# Mutations in a minibinder designed against a Knr4/Smi1-like protein

The target is a Knr4/Smi1-like domain-containing protein from Eubacteriales.

Target sequence: MAIKSFGQAKMEDIRLIEKKYDVKLPDDYINFLLDYNGGDVELDDDNNVYVRYLKNYIHVDILLGINTGNTDLDIEKWTDDYKHDMREGMIIIGHSYEHGFIVLNCYPNNQCISYWDDTYEFECSDDESNNYFMTDTFNELVKGII

Starting binder sequence: DEEDEEEEWEKIERFIKKILPQVDDPEDAELILKAAKKFIKRHLKKGASPEEIFKLLKRYLIRLLKFLKVAKERREQ

Computed backbone of the complex, before any changes:
Amino acid sequence: MAIKSFGQAKMEDIRLIEKKYDVKLPDDYINFLLDYNGGDVELDDDNNVYVRYLKNYIHVDILLGINTGNTDLDIEKWTDDYKHDMREGMIIIGHSYEHGFIVLNCYPNNQCISYWDDTYEFECSDDESNNYFMTDTFNELVKGII
Amino acid sequence: DEEDEEEEWEKIERFIKKILPQVDDPEDAELILKAAKKFIKRHLKKGASPEEIFKLLKRYLIRLLKFLKVAKERREQ
Repeated sequence: MAIKSFGQAKMEDIRLIEKKYDVKLPDDYINFLLDYNGGDVELDDDNNVYVRYLKNYIHVDILLGINTGNTDLDIEKWTDDYKHDMREGMIIIGHSYEHGFIVLNCYPNNQCISYWDDTYEFECSDDESNNYFMTDTFNELVKGII
Repeated sequence: DEEDEEEEWEKIERFIKKILPQVDDPEDAELILKAAKKFIKRHLKKGASPEEIFKLLKRYLIRLLKFLKVAKERREQ
């Protein structure tokens, strides 16, 4: 098991997140929240995701949860703290220790997982372009982790 | 100007000196210092001013510190 979970989320809390951010969460991510509610990802080669536009790997180190008992592990804390820097429909769902955030993009008919370079760490990042596609689905993101 | 830039570099140095003692795991302290140096180098290469670097570095290191503390606590369980 490559992930040490934070427990299990409640469906009612998941629905409150959808209401708060006016989004519909994808079913595979909802299932992850119900089963794991986030977690520490063990560092090995399986938690590296190649990001084509960066020509680099982004490590998935932590996946956030809902009402975990520690607000620093909660989706709400980080999404709210960075809300003014992000576009609507973006939800922070994870962190890469040496990089930035893993985000779920919940645009109608255009959902994906991306790396959001909030500190403009990479040369190509700027105010107009700092959100980089990682995977089409959450299950693809965590394939080697769970 | 050069005087303004020197003040900002002093702010960056003071900030790092403030947060490193909060880290009681020496491996985590080394990681934070390495991350800070790498961050500064990359942004200097991009032409960022010290003021811009300090704003972004502060946000980055504060959250990194939080996540490292949580990870340490969970390893010791």

Every structure and every effect described here is computed, not measured.

## Step 1: p.Arg63Met

The p.Arg63Met variant underperforms the starting design in silico and is not carried forward. Arg63, on binder helix 3, lies against target Trp78, His95 and Phe101, hydrogen-bonds to Tyr82, His95 and the His99 backbone, and forms a salt bridge with Asp118. The variant cannot be placed reliably on the target. Methionine is long enough for such packing but lacks the charge and hydrogen-bond donors, which probably matter here.

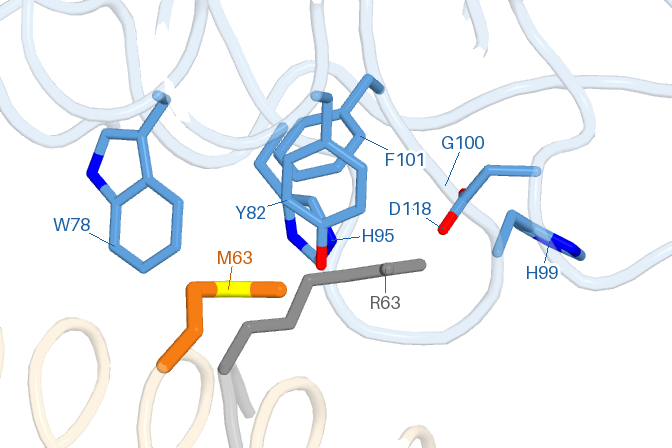
The p.Arg63Met site with target Trp78, Tyr82, His95 and Asp118, showing the old side chain in gray, the new one in orange and target residues in blue. Only one of the repeated predictions is pictured each time, with dashes for its possible hydrogen bonds; a bond that most other predictions lack is treated as absent in the text.

## Step 2: p.His43Tyr

With p.His43Tyr comes a large predicted loss, so the starting design stands. His43, on binder helix 2, hydrogen-bonds to the backbone of target Thr119, whereas the tyrosine variant has no dependable bound model. The larger ring may not fit beside this target loop.

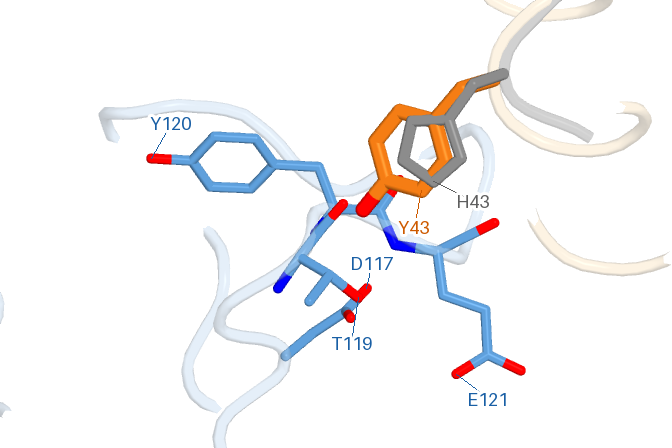
The p.His43Tyr variant laid onto the earlier pose, with target Asp117, Thr119, Tyr120 and Glu121.

## Step 3: p.Tyr60Lys

The p.Tyr60Lys variant outperforms the starting design in silico and becomes the running best. Tyr60, on binder helix 3, hydrogen-bonds to the backbone of target Tyr97 and Glu98. Lysine instead bonds to the backbone of Glu98 and His99, and rests against Glu121 in a salt bridge. Binder Phe39, His43 and Arg59 also gain packing on target Glu121, Tyr120 and Asp118, respectively. A flexible, positive side chain appears to suit the space between these acidic loops.

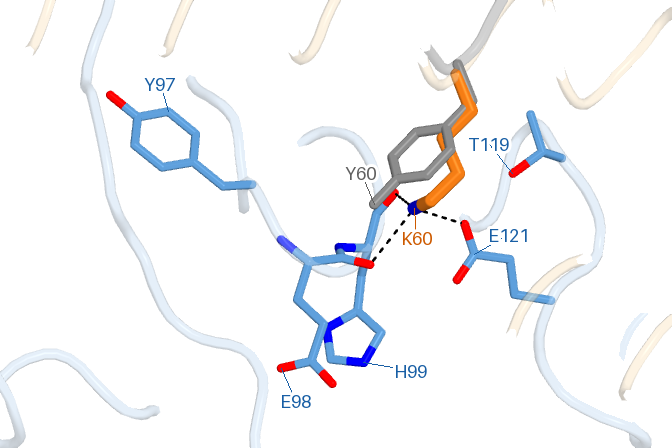
The p.Tyr60Lys site with target Tyr97, Glu98, His99 and Glu121.

## Step 4: p.His43Tyr

Applied to the Lys60 binder, p.His43Tyr again gives a large predicted loss and is discarded. Binder His43 now touches target Tyr120 as well as bonding to the Thr119 backbone. Tyrosine once more leaves the binding mode uncertain, suggesting that the difficulty is local and independent of binder residue 60.

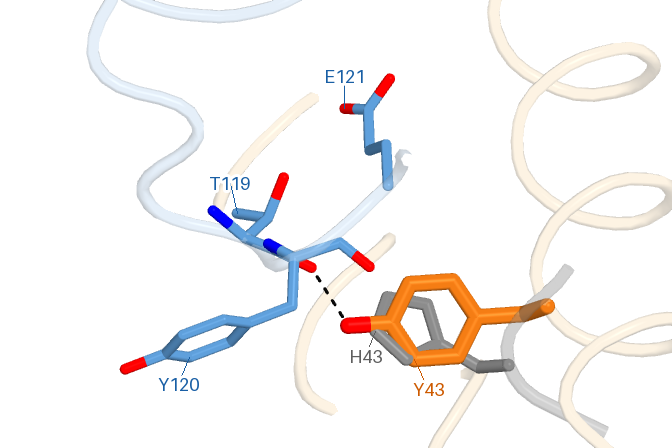
The p.His43Tyr site with target Thr119, Tyr120 and Glu121.

## Step 5: p.Leu56Asn

For p.Leu56Asn the result is a predicted loss, and the running best is unchanged. Both side chains contact target Thr119 from binder helix 3, but binder Arg59 no longer packs against target Asp118. Asparagine probably offers too little nonpolar surface, and it makes no compensating hydrogen bond.

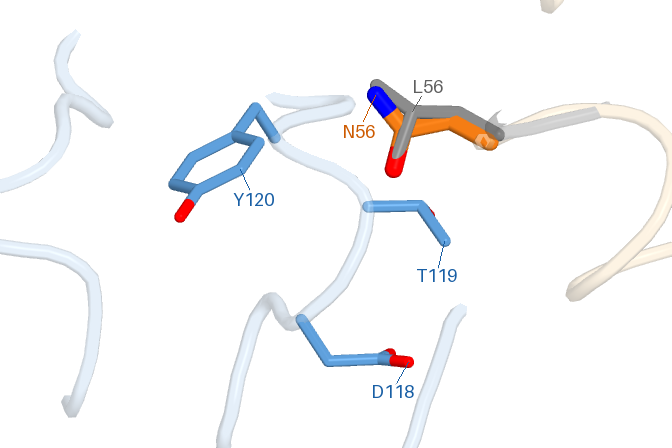
The p.Leu56Asn site with target Asp118, Thr119 and Tyr120.

## Step 6: p.Leu68Ile

The p.Leu68Ile variant underperforms in silico and is set aside. In the running best, Leu68 of helix 3 lies against target Tyr97, while isoleucine makes no consistent target contact. Binder Arg63 and Arg74 lose backbone hydrogen bonds to target His99 and Lys4, although binder Arg42 and Arg75 gain salt bridges to target Glu98 and Asp40. Branching at the β-carbon may alter how the helix sits.

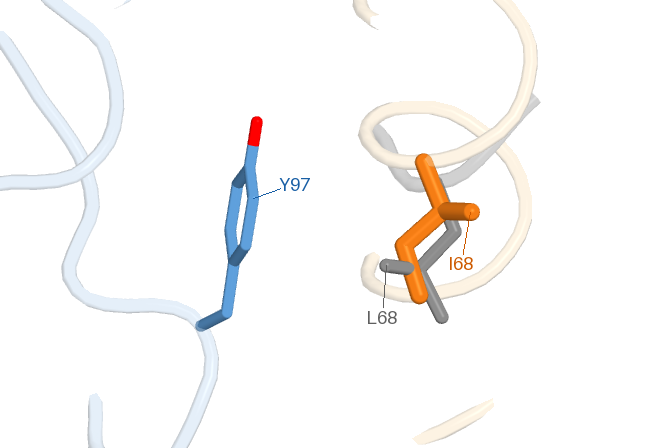
The p.Leu68Ile site with target Tyr97.

## Step 7: p.His43Leu

A large predicted gain follows p.His43Leu, which joins Lys60 in the running best. Leucine gives up histidine's hydrogen bond to target Thr119 and its contact with Tyr120, and packs against Glu121 instead. Further along the binder, Leu31 reaches target Tyr97, Lys34 pairs with target Glu98, and Arg42 meets target Phe122, at the cost of some contacts from binder Lys60 and Arg63.

The histidine hydrogen bond is evidently dispensable. Taken with the tyrosine results, this suggests that a compact aliphatic side chain lets helix 2 settle against the target better than either ring does.

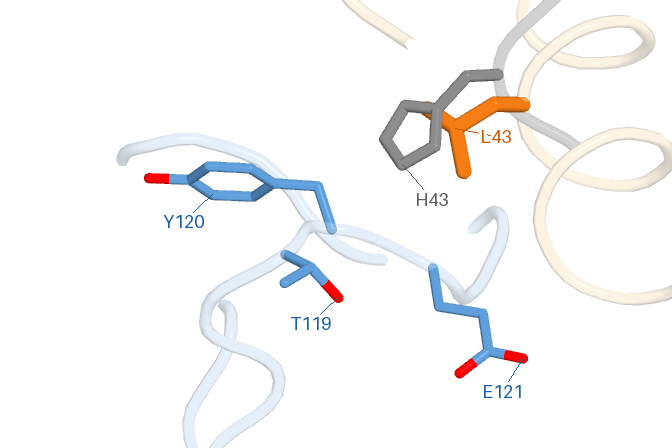
The p.His43Leu site with target Thr119, Tyr120 and Glu121.

## Step 8: p.Arg42Leu/p.Leu64Pro/p.Arg75Lys

Together, p.Arg42Leu/p.Leu64Pro/p.Arg75Lys produce a large predicted loss, and none is retained. Binder Leu42 touches target Glu121 and Glu123 but cannot reproduce arginine's salt bridge to Glu121. Binder Pro64 still contacts target Tyr97, and binder residue 75 only grazes target Lys4 in either form. Salt bridges from binder Lys34 and Lys38 to target Glu98 also disappear. The lost charge pairing and a proline within helix 3 are both plausible causes, but their effects cannot be separated.

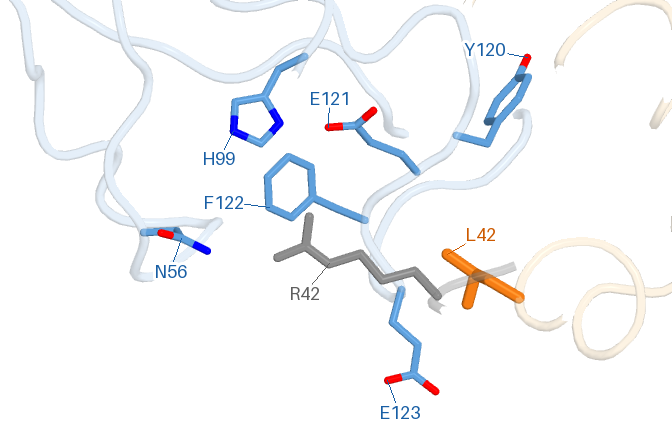
The p.Arg42Leu site with target residues including Glu121, Phe122 and Glu123.

## Step 9: p.Asp1His

The p.Asp1His mutation is essentially neutral in silico, and the running best keeps Asp1. Neither residue makes a lasting target contact from the binder's N-terminal loop, consistent with the lack of effect.

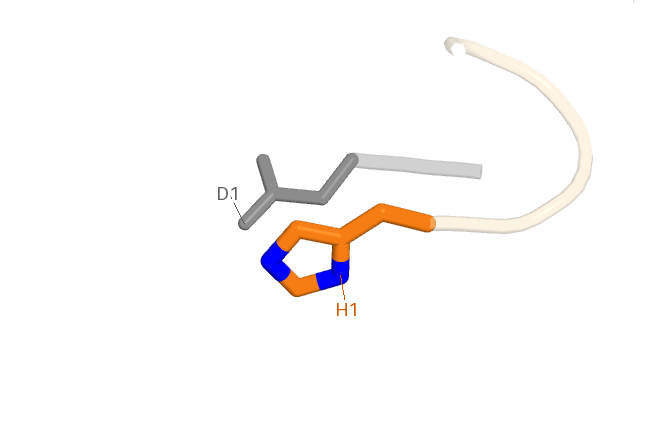
The p.Asp1His site, with the old binder laid onto the new pose and no target residue close enough to draw.

## Step 10: p.Leu68Val

The p.Leu68Val variant underperforms by a wide margin in silico and is dropped. Valine preserves the contact with target Tyr97, yet binder Arg74 loses its hydrogen bond to the target Lys4 backbone and its salt bridge to Asp40. Valine and isoleucine are both β-branched and less favorable in helices than leucine, so both may disturb the end of helix 3.

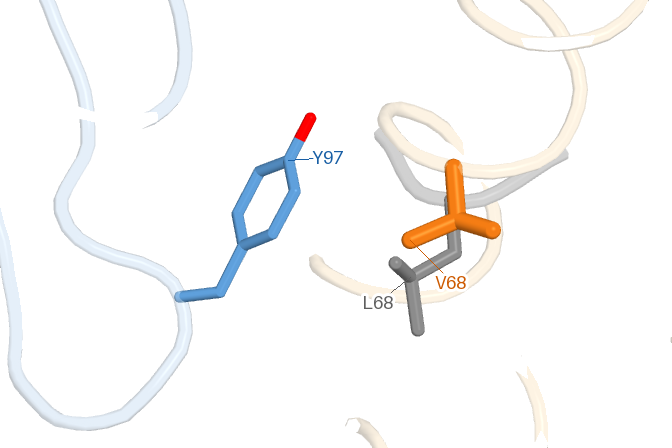
The p.Leu68Val site with target Tyr97.

## Step 11: p.Lys46Phe

Introducing p.Lys46Phe brings a large predicted loss, so lysine stays. Lys46, on binder helix 2, hydrogen-bonds to the backbone of target Tyr120, Phe122 and Ser125 and lies along Phe122 and Glu123. No convincing complex emerges with phenylalanine. The loop probably cradles the lysine amino group with its carbonyl oxygens, an arrangement that a phenyl ring cannot satisfy.

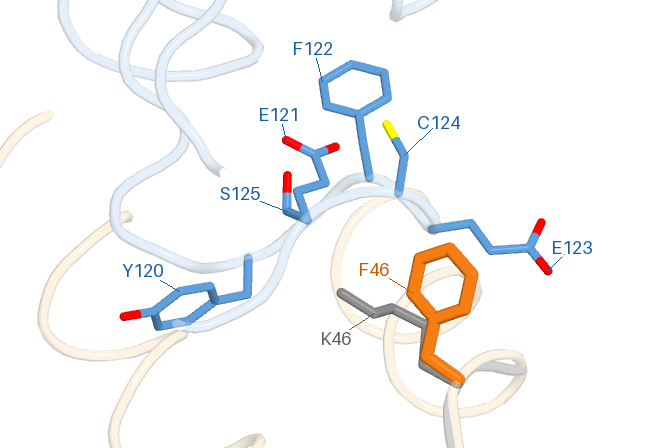
The p.Lys46Phe variant laid onto the earlier pose, with target Tyr120 through Ser125.

## Step 12: p.Phe39His

The outcome of p.Phe39His is a large predicted loss, leaving the running best intact. Like phenylalanine, histidine packs from binder helix 2 against target Thr119 and Glu121. It even adds a hydrogen bond to the Thr119 backbone, while binder Leu56 gains contact with target Tyr120. These contacts do not explain the loss, though burying a more polar ring may be costly.

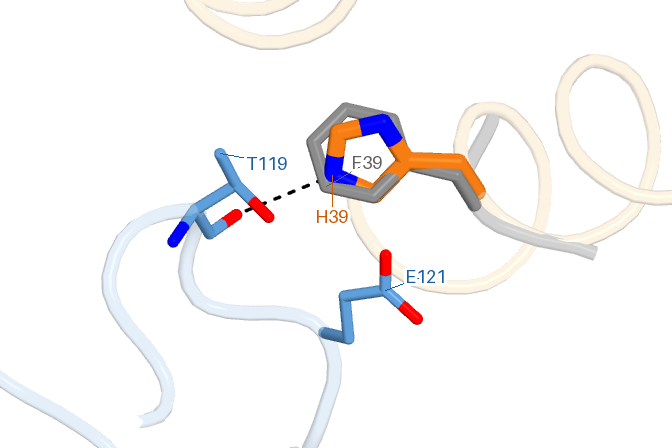
The p.Phe39His site with target Thr119 and Glu121.

## Step 13: p.Lys34Glu/p.Val70Glu/p.Ala71Trp

The combination p.Lys34Glu/p.Val70Glu/p.Ala71Trp underperforms severely in silico and is not adopted. Beforehand, binder Lys34 forms a salt bridge with target Glu98, binder Val70 rests on target Leu73, and binder Ala71 just brushes target Tyr97. The variant has no reliable placement. Charge reversal beside Glu98, a carboxylate against Leu73 and added bulk near Tyr97 could each contribute.

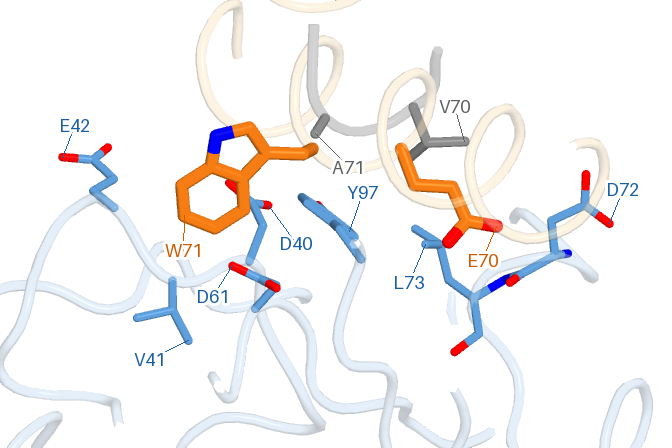
The p.Val70Glu/p.Ala71Trp sites laid onto the earlier pose, with target residues including Asp72, Leu73 and Tyr97.

## Step 14: p.Lys60Arg

Exchanging the basic residue through p.Lys60Arg gives a predicted loss, and Lys60 is kept. Arginine retains the hydrogen bonds to the target Glu98 and His99 backbone and the salt bridge to Glu121. It adds packing on His99 and Thr119 and a hydrogen bond to Thr119. The contacts therefore leave the result unexplained, although the broad guanidinium group may fit less comfortably than lysine's small amino group.

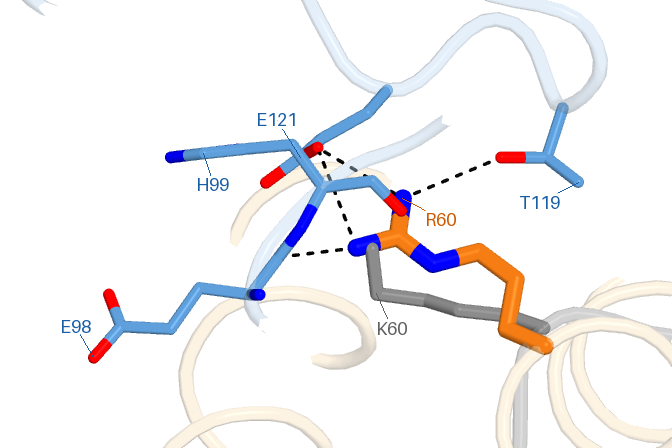
The p.Lys60Arg site with target Glu98, His99, Thr119 and Glu121.

## Step 15: p.Arg63Glu

A large predicted loss accompanies p.Arg63Glu, which is rejected. Glutamate still hydrogen-bonds to target Tyr82 and touches Phe101, but it loses Trp78 and puts a negative charge beside Asp118, where arginine forms a salt bridge. With the methionine result, this points to a site that favors positive charge as well as length.

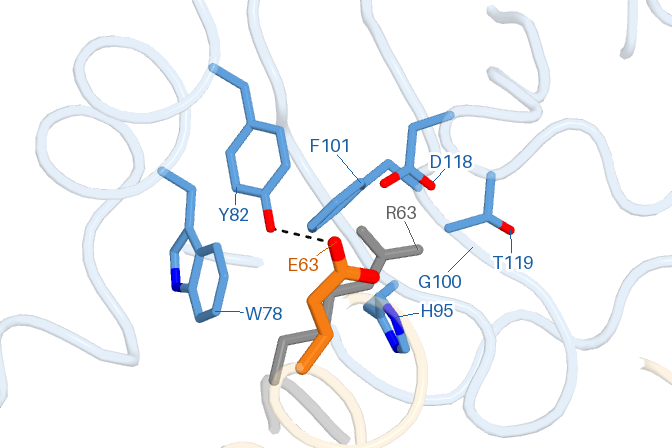
The p.Arg63Glu site with target residues including Trp78, Tyr82, Phe101 and Asp118.

## Step 16: p.Ala35Asn/p.Lys38Arg/p.Lys60Tyr

The p.Ala35Asn/p.Lys38Arg/p.Lys60Tyr variant falls far below the running best in silico and goes no further. In the running best, Ala35 grazes target Glu98, Lys38 pairs with that glutamate, and Lys60 links the target Glu98 and His99 backbone to Glu121. The variant's position on the target is uncertain. Restoring Tyr60 reverses the gain of step 3 and is a likely contributor, but the helix 2 mutations may share responsibility.

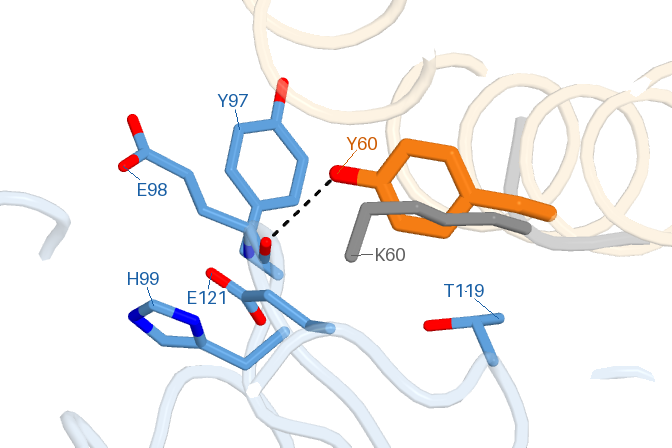
The p.Lys60Tyr site with target Tyr97, Glu98, His99, Thr119 and Glu121.

## Step 17: p.Ala35Phe/p.Leu56Tyr/p.Val70Ala

With p.Ala35Phe/p.Leu56Tyr/p.Val70Ala there is a predicted gain, and all three mutations enter the running best. Binder Phe35 packs against target Tyr97 and Glu98, where alanine scarcely reaches Glu98. Binder Tyr56 keeps the contact with target Thr119 and extends to Tyr120, while binder Ala70 still meets target Leu73.

Binder Arg63 regains its hydrogen bond to the target His99 backbone, and binder Arg74 bonds to the backbone of target Phe6 and Thr68. Binder Leu31 and Lys34 lose their contacts with target Tyr97 and Glu98. Wider aromatic coverage of the target loops is a plausible benefit, but no mutation can be credited individually.

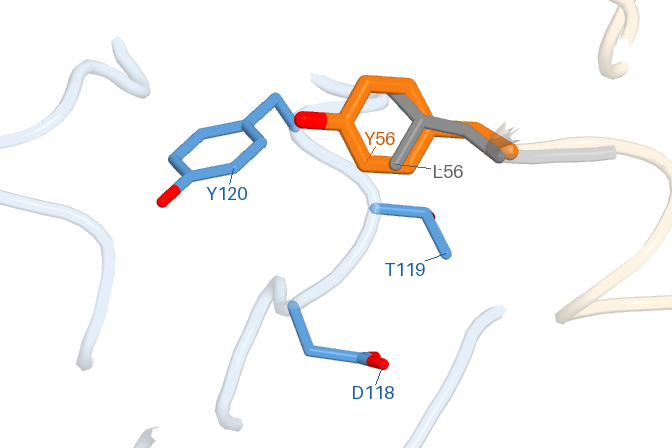
The p.Leu56Tyr site with target Asp118, Thr119 and Tyr120.

## Step 18: p.Lys46Asp

The p.Lys46Asp variant underperforms markedly in silico, so the running best retains lysine. The hydrogen bonds to the backbone of target Tyr120, Phe122 and Ser125 vanish, and aspartate only skims Phe122 and Cys124. Binder Phe39 shifts from target Thr119 and Glu121 to Glu98, and binder Arg42 stops packing on Glu121. Like phenylalanine, aspartate cannot donate side-chain hydrogen bonds to the loop, which probably unseats this part of helix 2.

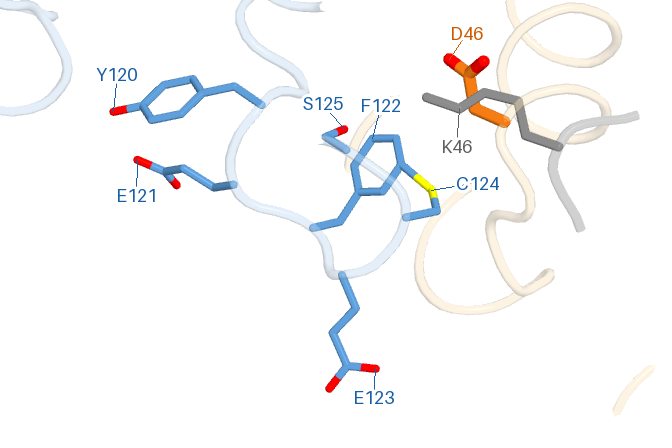
The p.Lys46Asp site with target Tyr120 through Ser125.

## Final design

The best design overall comes from step 17 and carries p.Ala35Phe/p.His43Leu/p.Leu56Tyr/p.Tyr60Lys/p.Val70Ala. It shows a large predicted gain over the starting design, and its interface is modelled with confidence.

Final binder sequence: DEEDEEEEWEKIERFIKKILPQVDDPEDAELILKFAKKFIKRLLKKGASPEEIFKYLKRKLIRLLKFLKAAKERREQ

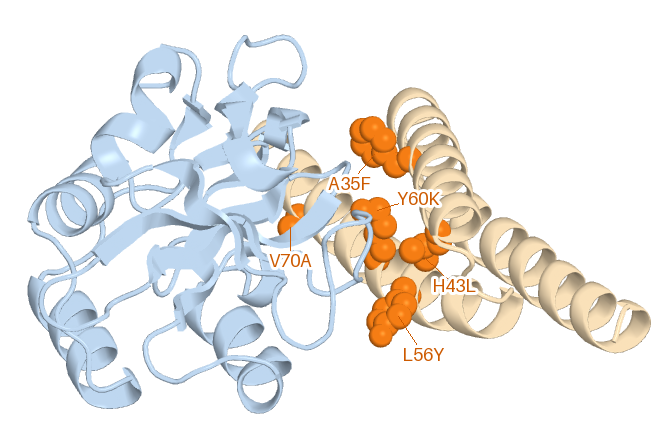
The whole final complex, with the target in pale blue, the binder in pale orange and side chains that differ from the start as orange spheres.

## What the predictions favor for this target

The predictions favor a binder whose helices 2 and 3 present well-placed positive side chains to an acidic surface with exposed loop backbone. Binder Lys46 supplies hydrogen bonds to the target loop from Tyr120 to Ser125. Binder Lys60 links the target Glu98 and His99 backbone to Glu121, and does better than tyrosine or arginine. Binder Arg63 pairs with target Asp118 among Trp78, Tyr82 and Phe101. Binder Lys38, Arg42, Arg59 and Arg75 add salt bridges, though none is changed alone.

Between these anchors, the models favor nonpolar side chains of the appropriate shape: phenylalanine at binder position 39 and leucine at 43 against the target's Thr119 to Glu121 segment, and leucine at 68 against target Tyr97. Binder Phe35, Tyr56 and Ala70 are supported only as a set. Binder Phe67 packs among target Ile62, Trp78, His95, Tyr97 and Phe101, but its importance is untested.

On the binder, the predictions argue against neutral or acidic replacements at 46 and 63, tyrosine at 43, histidine at 39, asparagine at 56 and β-branched residues at 68. An extra hydrogen bond is no guarantee of a predicted gain, and side-chain fit appears to matter more.